Biochemist: The target is the DNA translocase FtsK from Sphingomonadaceae, possibly just one domain of it. Its sequence is MSEKGTHCCSWSAEEEWLALKSIAKRLLKNAVSEKKAWKRKVESLKTILSLCDKMASADGTDAPEKIDGALYEQAFELVCAHQNASIAWLHRRLRVSYRTATQLIEELEKHNVVGPPNHVGFRDVLRDPLGRRI

The starting antibody Fv, numbered sequentially along each chain, is VH: EVQLVESGGGLVQPGRSLTLSCGASGFNFSMYPMHWVRQAPGKGLEWVSGIDGDGSKTGYADSVKGRFIISRDNAKNSLYLHMRSLTAEDTALYYCAKESLYNPGGGRVLYYWGQGTLVTVSS VL: QSVLTQPPSVSAAPGQKVAISCSGSTSNIGKNGVSWYQQFPGTAPKLLLYDNDNRPSGIPDRFSGSKSGTSATLGITGLQTGDEAVYFCSTGEGSSLQVLFGGGTKLTVL

A model of the two together, with the target as the first chain:
Amino acid sequence: MSEKGTHCCSWSAEEEWLALKSIAKRLLKNAVSEKKAWKRKVESLKTILSLCDKMASADGTDAPEKIDGALYEQAFELVCAHQNASIAWLHRRLRVSYRTATQLIEELEKHNVVGPPNHVGFRDVLRDPLGRRI
Amino acid sequence: EVQLVESGGGLVQPGRSLTLSCGASGFNFSMYPMHWVRQAPGKGLEWVSGIDGDGSKTGYADSVKGRFIISRDNAKNSLYLHMRSLTAEDTALYYCAKESLYNPGGGRVLYYWGQGTLVTVSS
Amino acid sequence: QSVLTQPPSVSAAPGQKVAISCSGSTSNIGKNGVSWYQQFPGTAPKLLLYDNDNRPSGIPDRFSGSKSGTSATLGITGLQTGDEAVYFCSTGEGSSLQVLFGGGTKLTVL
């Protein structure tokens, strides 16, 4: 498959780049365990991972997006009304990237709207469905 | 879409009373602090009063304290300003403003404003 | 209560840049983030920046802000004639419900 620098990616979503990065990391781990036979493949995967990082950051797509106050408020209302602090749920409900949903949940934690994640990643909602402090 | 619509302004004589209303839509009204801000003709912005989401805490500018009462009816998505003992210095365009919940720096952020209702106090 | 101090006016040519200052005290700008509002004649103020340098959706990146100590600055680059407006800085006073405003700065684009 022929690749050009401006079109090496699908261009569909930031999340596809992050998924590729995760796959490359897992493959790198396996290749290191077979060091002699897989050394050439490890270097290839490191190169791919580096390119994914560069392509994702070309216009700030790799950097955390600044949270818009209006978007934070939408997240606040949804989390309180549904009593659900799941990043995956919020990402789908707001139609934002998983990274943006993660940032929103982390901002809600900073403002004591949700609790920190427990040992399985679950977070308590610290407000009632109307947004009042419990 | 967030909308704030003020009403109740008009021409009144000094010493009289007037109640302003602000109808809110497009957001969960009860979650947000609300404010009245006024602007005299040709002048700057002056904060008048604020009220928190459940109405339990209020604040007033010194120039209106004891004369003005802010209130809200969350069931009606409405904000009110009851003004008593009006003087010519109260002549202004009165704005209703919605405070943002996202204020990481601790400031008060008035994200959305209505178009204002004009109060003219003149004999 | 503290009054936030702004210059009454600034001017520059189209395509140029300007800075609008806002000076306060330790109890307001020193403790709280600064917001900036743009107001055209006959219209309500519009939030331009909040928490010093955050742009709401729809505000172009030629509007920027900063805070240092008890002072804040609104920067506007690539000036357009449509930027002629009054610009107000704003912040809180301690942890109260009070909202402070500067006196406003009229920007003229020559």
């Amino acid at each position: 498959m022929s690749e050009k620098g401006t079109h090496c990616c699908s261009w569909s979503a930031e999340e596809e780049w992050l998924a590729l990065k995760s796959i490359a990391k897992r493959l790198l781990k396996n290749a290191v365990s077979e060091k002699k036979a897989w050394k050439r493949k490890v270097e290839s995967l490191k190169t791919i991972l580096s390119l994914c990082d560069k392509m994702a950051s070309a216009d700030g797509t790799d950097a955390p997006e600044k949270i818009d106050g209006a978007l934070y408020e939408q997240a606040f209302e949804l989390v309180c009304a549904h009593q659900n602090a799941s990043i995956a749920w919020l990402h789908r409900r707001l139609r934002v990237s998983y990274r943006t949903a993660t940032q929103l949940i982390e901002e809600l934690e900073k403002h004591n709207v949700v609790g920190p994640p427990n040992h399985v990643g679950f977070r308590d909602v610290l407000r009632d469905p109307l947004g009042r402090r419990i | 879409e967030v909308q704030l619509v003020e009403s109740g302004g008009g021409l009144v004589q000094p010493g009289r009373s007037l109640t302003l209303s602000c109808g809110a839509s497009g957001f969960n009204f009860s979650m947000y602090p609300m404010h009245w801000v006024r602007q005299a003709p040709g002048k700057g912005l002056e904060w008048v009063s604020g009220i928190d989401g459940d109405g339990s805490k209020t604040g007033y500018a010194d120039s209106v304290k004891g004369r003005f009462i802010i209130s809200r009816d969350n069931a009606k998505n409405s904000l009110y300003l009851h003004m008593r003992s009006l003087t010519a210095e109260d002549t202004a365009l009165y704005y209703c403003a919605k405070e943002s919940l996202y204020n990481p720096g601790g400031g008060r952020v008035l994200y959305y404003w209505g178009q204002g209702t004009l109060v003219t106090v003149s004999s | 209560q503290s009054v936030l101090t702004q210059p009454p006016s600034v001017s520059a040519a189209p395509g140029q840049k300007v800075a609008i200052s806002c000076s306060g005290s330790t109890s307001n700008i020193g403790k709280n983030g600064v917001s900036w509002y743009q107001q055209f004649p006959g219209t309500a103020p519009k939030l331009l920046l909040y928490d010093n340098d955050n742009r709401p959706s729809g505000i172009p990146d030629r509007f920027s802000g900063s805070k240092s100590g008890t002072s804040a600055t609104l920067g506007i680059t690539g000036l357009q004639t449509g930027d002629e407006a009054v610009y107000f800085c704003s912040t809180g006073e301690g942890s109260s419900l009070q909202v402070l405003f500067g006196g406003g700065t009229k920007l003229t684009v020559l």

Where is the site?

Structural biologist: It spans the target's helical residues G69, A70, Y72, E73, F76, E77, C80, E107 and H111, and loop residues K66 to D68 and P129 to G131. Every structure and binding outcome here is computed, not measured. The starting Fv has no reliable modelled placement.

Biochemist: Imagine S to F at VH position 100, with Y to R at VL position 50. How would affinity compare?

Structural biologist: Predicted affinity is lower. These CDR-H3 and framework substitutions leave the Fv unplaced, so no contacts explain the drop.

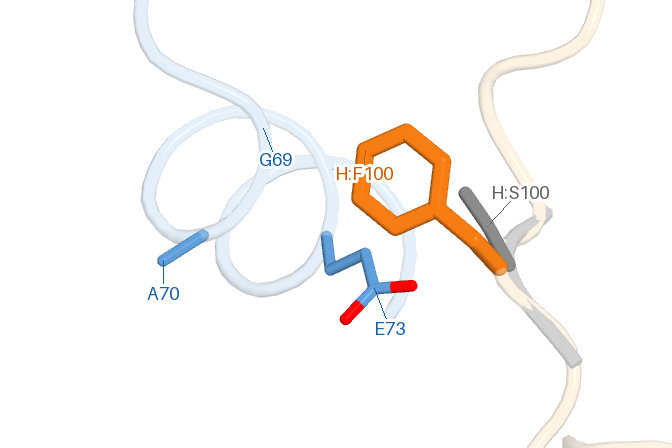
S to F at VH position 100 near target G69, A70 and E73, with the old side chain gray, the new orange and the target blue. Dashes in these pictures mark polar contacts in a single prediction; the discussion ignores those that don't recur across predictions.

Biochemist: What happens with M to W at VH position 31 and Y to T at VL position 50?

Structural biologist: Predicted binding deteriorates. With a bulkier CDR-H1 residue and a smaller framework one, there is still no dependable interface to interpret.

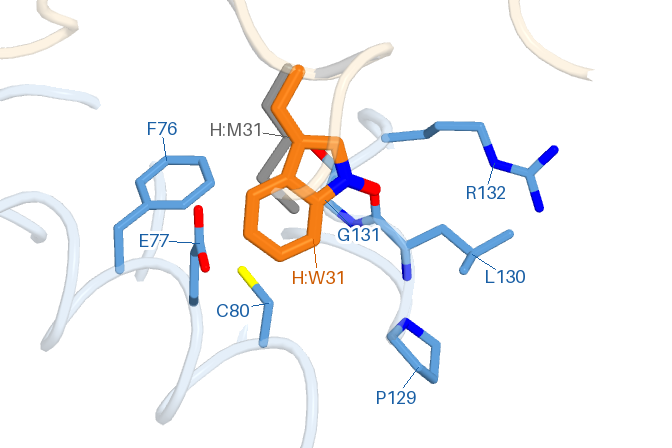
M to W at VH position 31, near target F76, E77 and L130.

Biochemist: In VH, is S to R at position 100 with Y to N at 112 an upgrade or a downgrade?

Structural biologist: A predicted downgrade. Adding positive charge to CDR-H3 this way settles no pose, so the starting design remains the current lead.

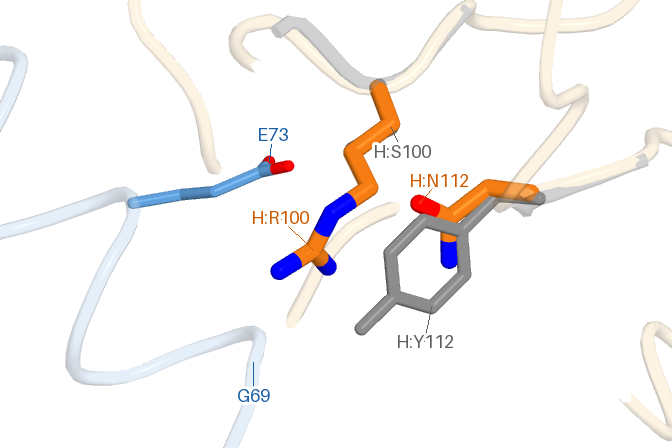
The substitutions at VH positions 100 and 112, with target G69 and E73.

Biochemist: Your verdict on N to S at VH position 28 and Y to R at VH position 111?

Structural biologist: A predicted help, and this becomes the current lead. A defined pose appears, with VH S28 in CDR-H1 nestling against target E77 and hydrogen bonding to it through backbone and side chain. VH R111 in CDR-H3 only grazes target G69 and A70, though its charge may suit the acidic surroundings. Neither substitution can take sole credit.

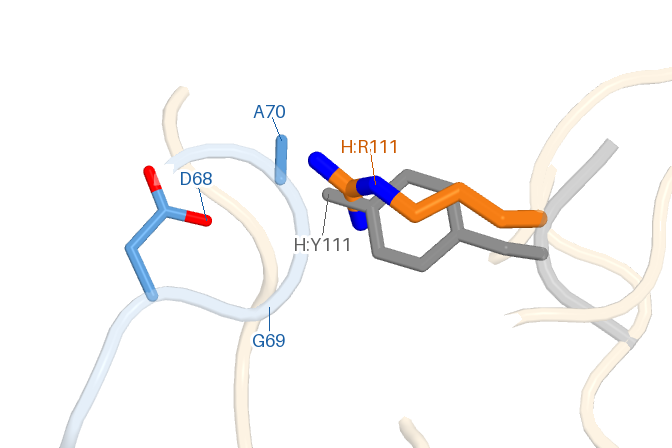
Y to R at VH position 111, beside target D68, G69 and A70.

Biochemist: With F to S at VH position 27 and Y to E at VH position 102, would the complex be more or less stable?

Structural biologist: Much less stable, the prediction says, and the pose is lost. VH F27 only brushes target E77, but VH Y102 lies against target I67, G69, Y72 and E107, hydrogen bonding to E107. Glutamate gives up that ring and probably repels E107.

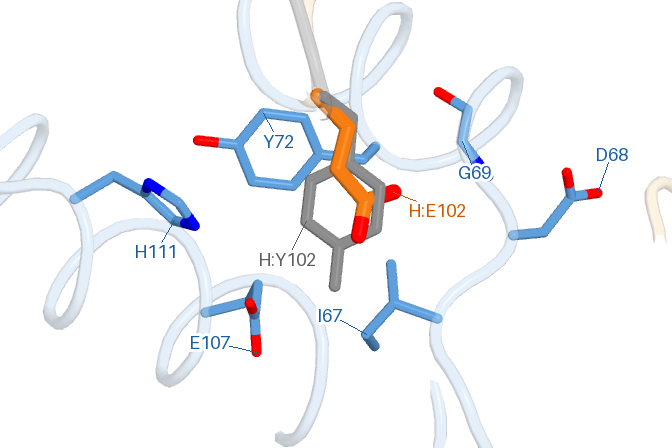
Y to E at VH position 102, among target I67, Y72 and E107.

Biochemist: Take Y to W at 32, L to K at 101 and Y to R at 112 in VH, plus S to D at VL position 57. Might that bind more poorly?

Structural biologist: Yes, far poorer binding is expected, with no settled placement. Tryptophan lacks the hydroxyl that VH Y32 offers target E77, and lysine puts a charge where VH L101 meets target F76. VH Y112 and VL S57 make only glancing contacts, so I suspect the first two substitutions.

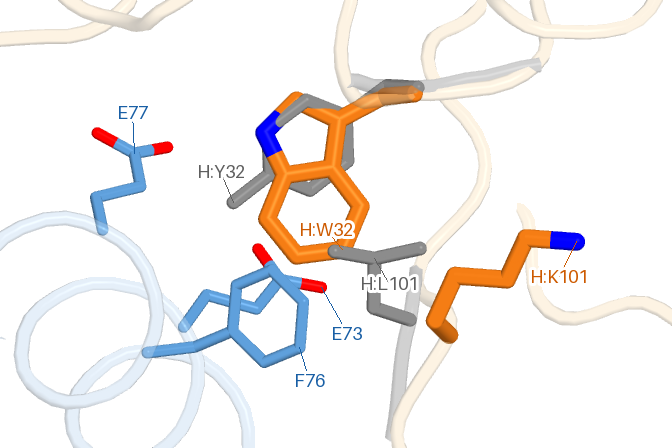
The substitutions at VH positions 32 and 101, with target E73, F76 and E77.

Biochemist: Suppose VH carries L to F at position 101 and Y to W at 102. How does affinity compare?

Structural biologist: Predicted affinity is far lower, and the pose becomes uncertain. Larger rings may crowd the fit against target F76 and Y72, and tryptophan cannot reproduce the tyrosine's bond to target E107 exactly.

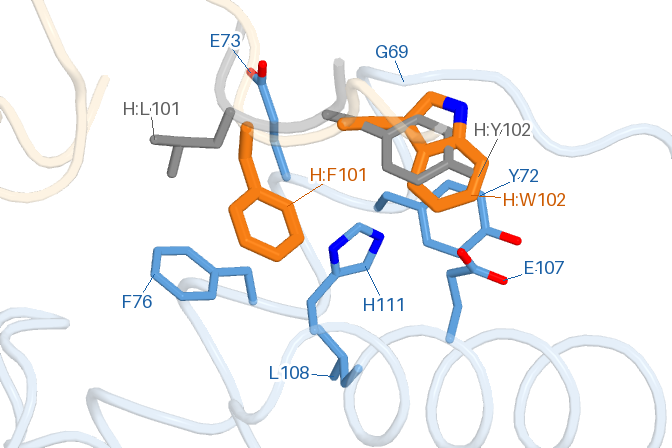
The substitutions at VH positions 101 and 102, near target Y72, F76 and E107.

Biochemist: What happens with E to R at 99 and S to K at 100 in VH, plus D to F at 53 and S to H at 57 in VL?

Structural biologist: Predicted binding deteriorates sharply, leaving no trustworthy pose. In the current lead, VH S100 hydrogen bonds to target E73 and VL D53 forms a salt bridge with target K66, while the other two hardly touch. Extra positive charge near E73 apparently cannot make up for what is lost.

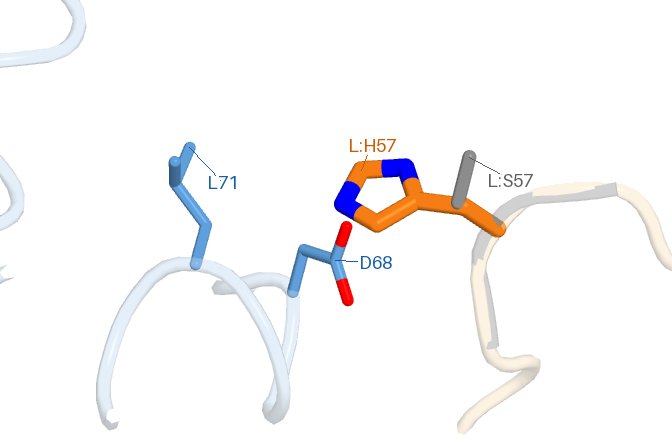
S to H at VL position 57, near target D68 and L71.

Biochemist: In VL, is Y to K at position 50 with S to K at 57 an upgrade or a downgrade?

Structural biologist: A large predicted downgrade, with the Fv no longer placed. VL Y50 hydrogen bonds to the backbone of target I67 and G69, and VL S57 skims target D68. Lysine at 50 removes the ring and may repel nearby target K66.

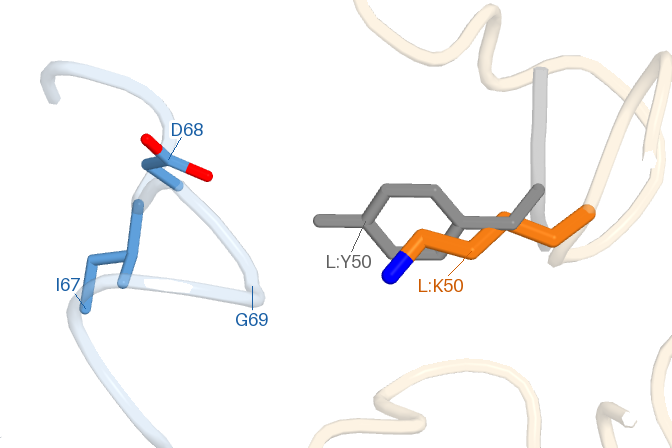
Y to K at VL position 50, beside target I67, D68 and G69.

Biochemist: In VH, are S to I at position 30 and L to I at 101 a help or a hindrance?

Structural biologist: A predicted help, so both join the current lead. VH S30 has no lasting contact, whereas isoleucine reaches target L130. VH I101 keeps leucine's backbone hydrogen bond to target E73 and its contact with F76, and also rests against E73. Better nonpolar packing plausibly explains the gain.

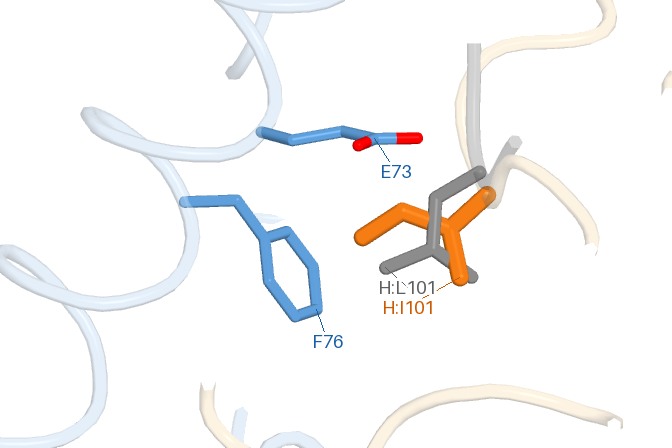
L to I at VH position 101, against target E73 and F76.

Biochemist: Would S to D at VH position 28 and R to L at VH position 111 make the complex more or less stable?

Structural biologist: Far less stable in the model, with no clear pose. Aspartate brings a negative charge up to target E77. VH R111 now lies against target G69 and A70 and forms a salt bridge with E73, which leucine cannot do.

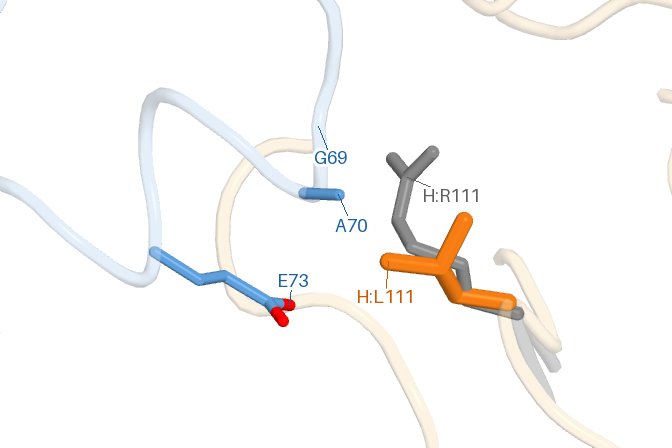
R to L at VH position 111, near target G69, A70 and E73.

Biochemist: Might S to R at VH position 28 with Y to P at VH position 32 bind more poorly?

Structural biologist: Yes, much poorer binding is expected, and the placement dissolves. Both original residues hydrogen bond to target E77. Arginine has a suitable charge but may be too long, while proline removes the ring and could distort CDR-H1.

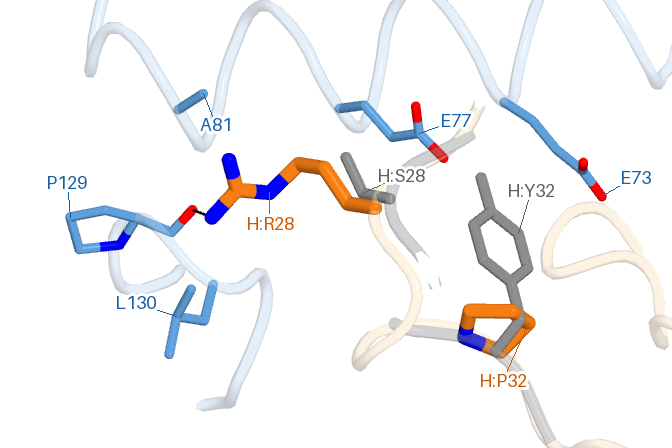
The substitutions at VH positions 28 and 32, near target E73 and E77.

Biochemist: Imagine N to P at VH position 103 and, in VL, Y to F at 50, D to N at 53 and N to G at 54. How would affinity compare?

Structural biologist: Predicted affinity is higher, and all four enter the current lead. Contacts regroup around target K66. VL Y50, by now only brushing target I67 and G69, gives way to a phenylalanine lying against K66. VL N53 turns a faint contact with K66 into a hydrogen bond as position 54 loses one, and VL D51 gains a salt bridge to it. VH position 103 makes no lasting contact either way, but proline may shape the loop, since VH P104 now meets target H111.

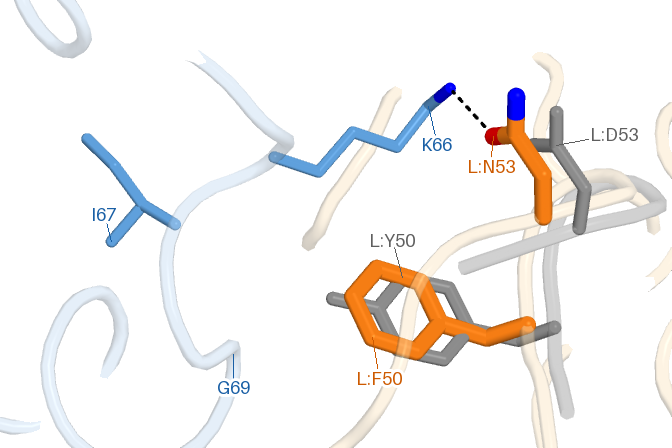
The substitutions at VL positions 50 and 53, with target K66, I67 and G69.

Biochemist: What happens with K to I at VH position 98 and D to W at VL position 51?

Structural biologist: Predicted binding falls steeply, and the pose goes. Two salt bridges are removed, VH K98 to target E73 and VL D51 to target K66, and uncharged side chains can replace neither.

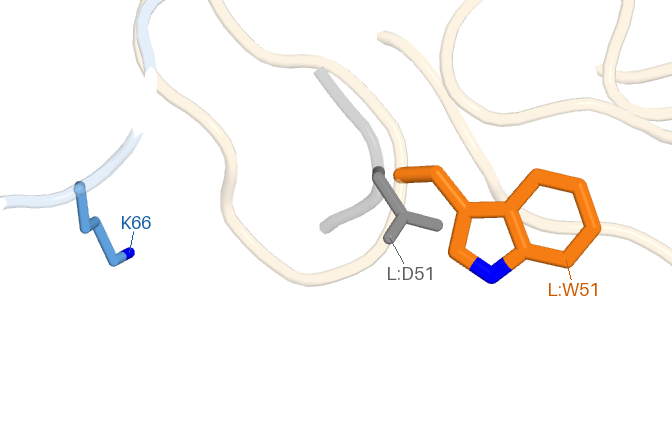
D to W at VL position 51, beside target K66.

Biochemist: Consider P to T at 104 and Y to F at 112 in VH, with F to L at 50 and D to E at 51 in VL. Upgrade or downgrade?

Structural biologist: A major predicted downgrade, with no firm placement. VH P104 rests on target H111, VH Y112 grazes A70, and VL F50 and D51 both hold K66. Glutamate keeps the charge, so reach and shape may matter, but the four effects cannot be separated.

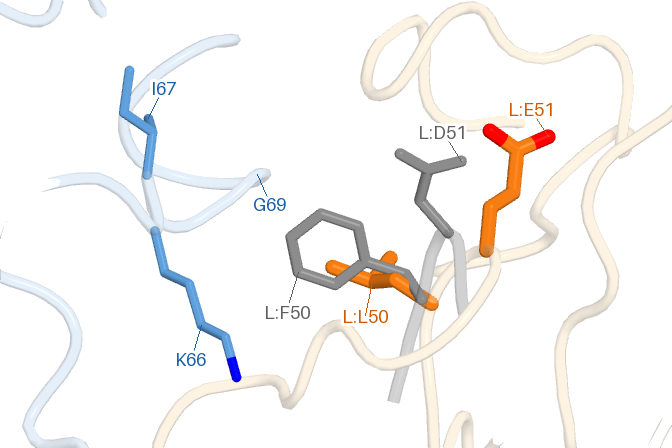
The substitutions at VL positions 50 and 51, near target K66.

Biochemist: Your verdict on S to N at VH position 28 and Y to L at VH position 102?

Structural biologist: A serious hindrance, by prediction, and the pose is lost. Asparagine may fit target E77 less neatly than serine. Leucine cannot hydrogen bond to target E107 and probably covers less of the patch VH Y102 occupies, which now includes H111.

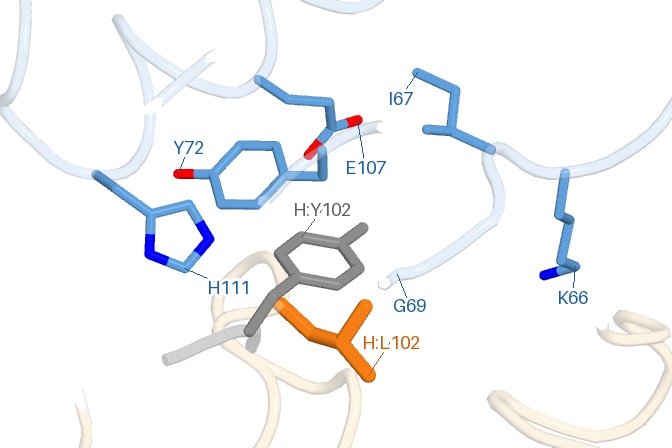
Y to L at VH position 102, among target I67, Y72, E107 and H111.

Biochemist: With Y to M at 32, I to L at 101 and P to V at 104 in VH, plus G to Y at VL position 54, is the complex more or less stable?

Structural biologist: Much less stable, as modelled, with no reliable pose. Methionine forfeits the hydrogen bond to target E77, valine may loosen the loop at H111, and tyrosine adds bulk beside K66. Leucine at VH position 101 works in an earlier lead, so it is a weaker suspect.

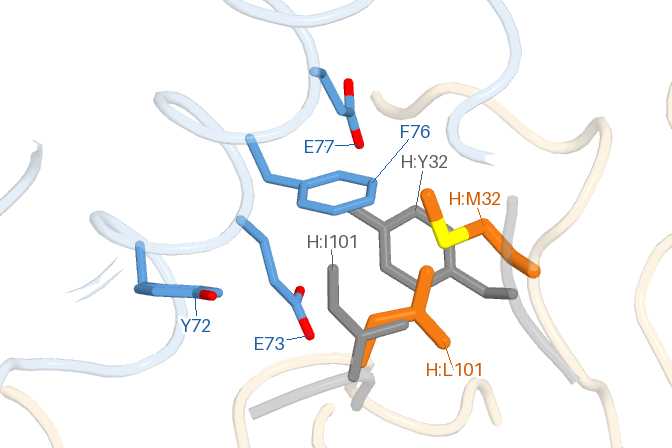
The substitutions at VH positions 32 and 101, near target E73, F76 and E77.

Biochemist: Which design is best overall, and what does this target want?

Structural biologist: The current lead, with VH S28, I30, I101, P103 and R111 and VL F50, N53 and G54, is predicted to bind far better than the start, though confidence in its interface is moderate. Its sequence is VH: EVQLVESGGGLVQPGRSLTLSCGASGFSFIMYPMHWVRQAPGKGLEWVSGIDGDGSKTGYADSVKGRFIISRDNAKNSLYLHMRSLTAEDTALYYCAKESIYPPGGGRVLRYWGQGTLVTVSS VL: QSVLTQPPSVSAAPGQKVAISCSGSTSNIGKNGVSWYQQFPGTAPKLLLFDNNGRPSGIPDRFSGSKSGTSATLGITGLQTGDEAVYFCSTGEGSSLQVLFGGGTKLTVL

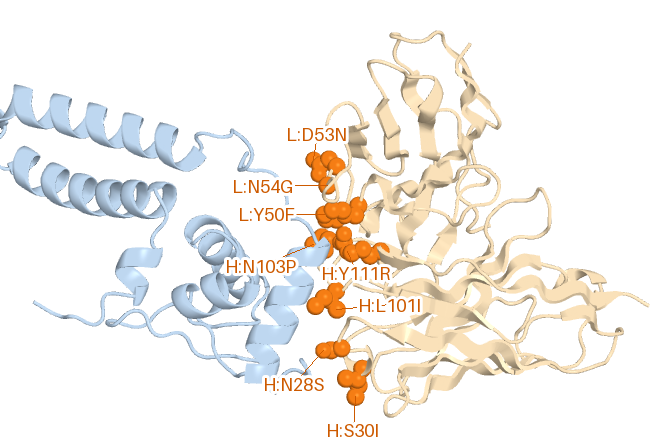
The whole final complex, target pale blue and binder pale orange, with substituted side chains as orange spheres.

Structural biologist: The predictions favor hydrogen bonding partners for target E77, a small serine at VH 28 and tyrosine at VH 32. Target E73 takes positive charges from VH K98 and R111 and hydrogen bonds from VH S100 and the backbone of I101. Nonpolar VH I30, M31 and I101 cover target L130 and F76, VH Y102 supplies a ring for Y72 and a hydroxyl for E107, and VH P104 meets H111. Target K66 is best served by VL F50, D51 and N53, an aromatic, an acid and an amide.

Since substitutions always come in groups, individual preferences are inferences. Still, the predictions argue against acids facing target E77 or E107, removing the salt bridges, replacing tyrosine at VH 32 or 102, and adding bulk or positive charge indiscriminately.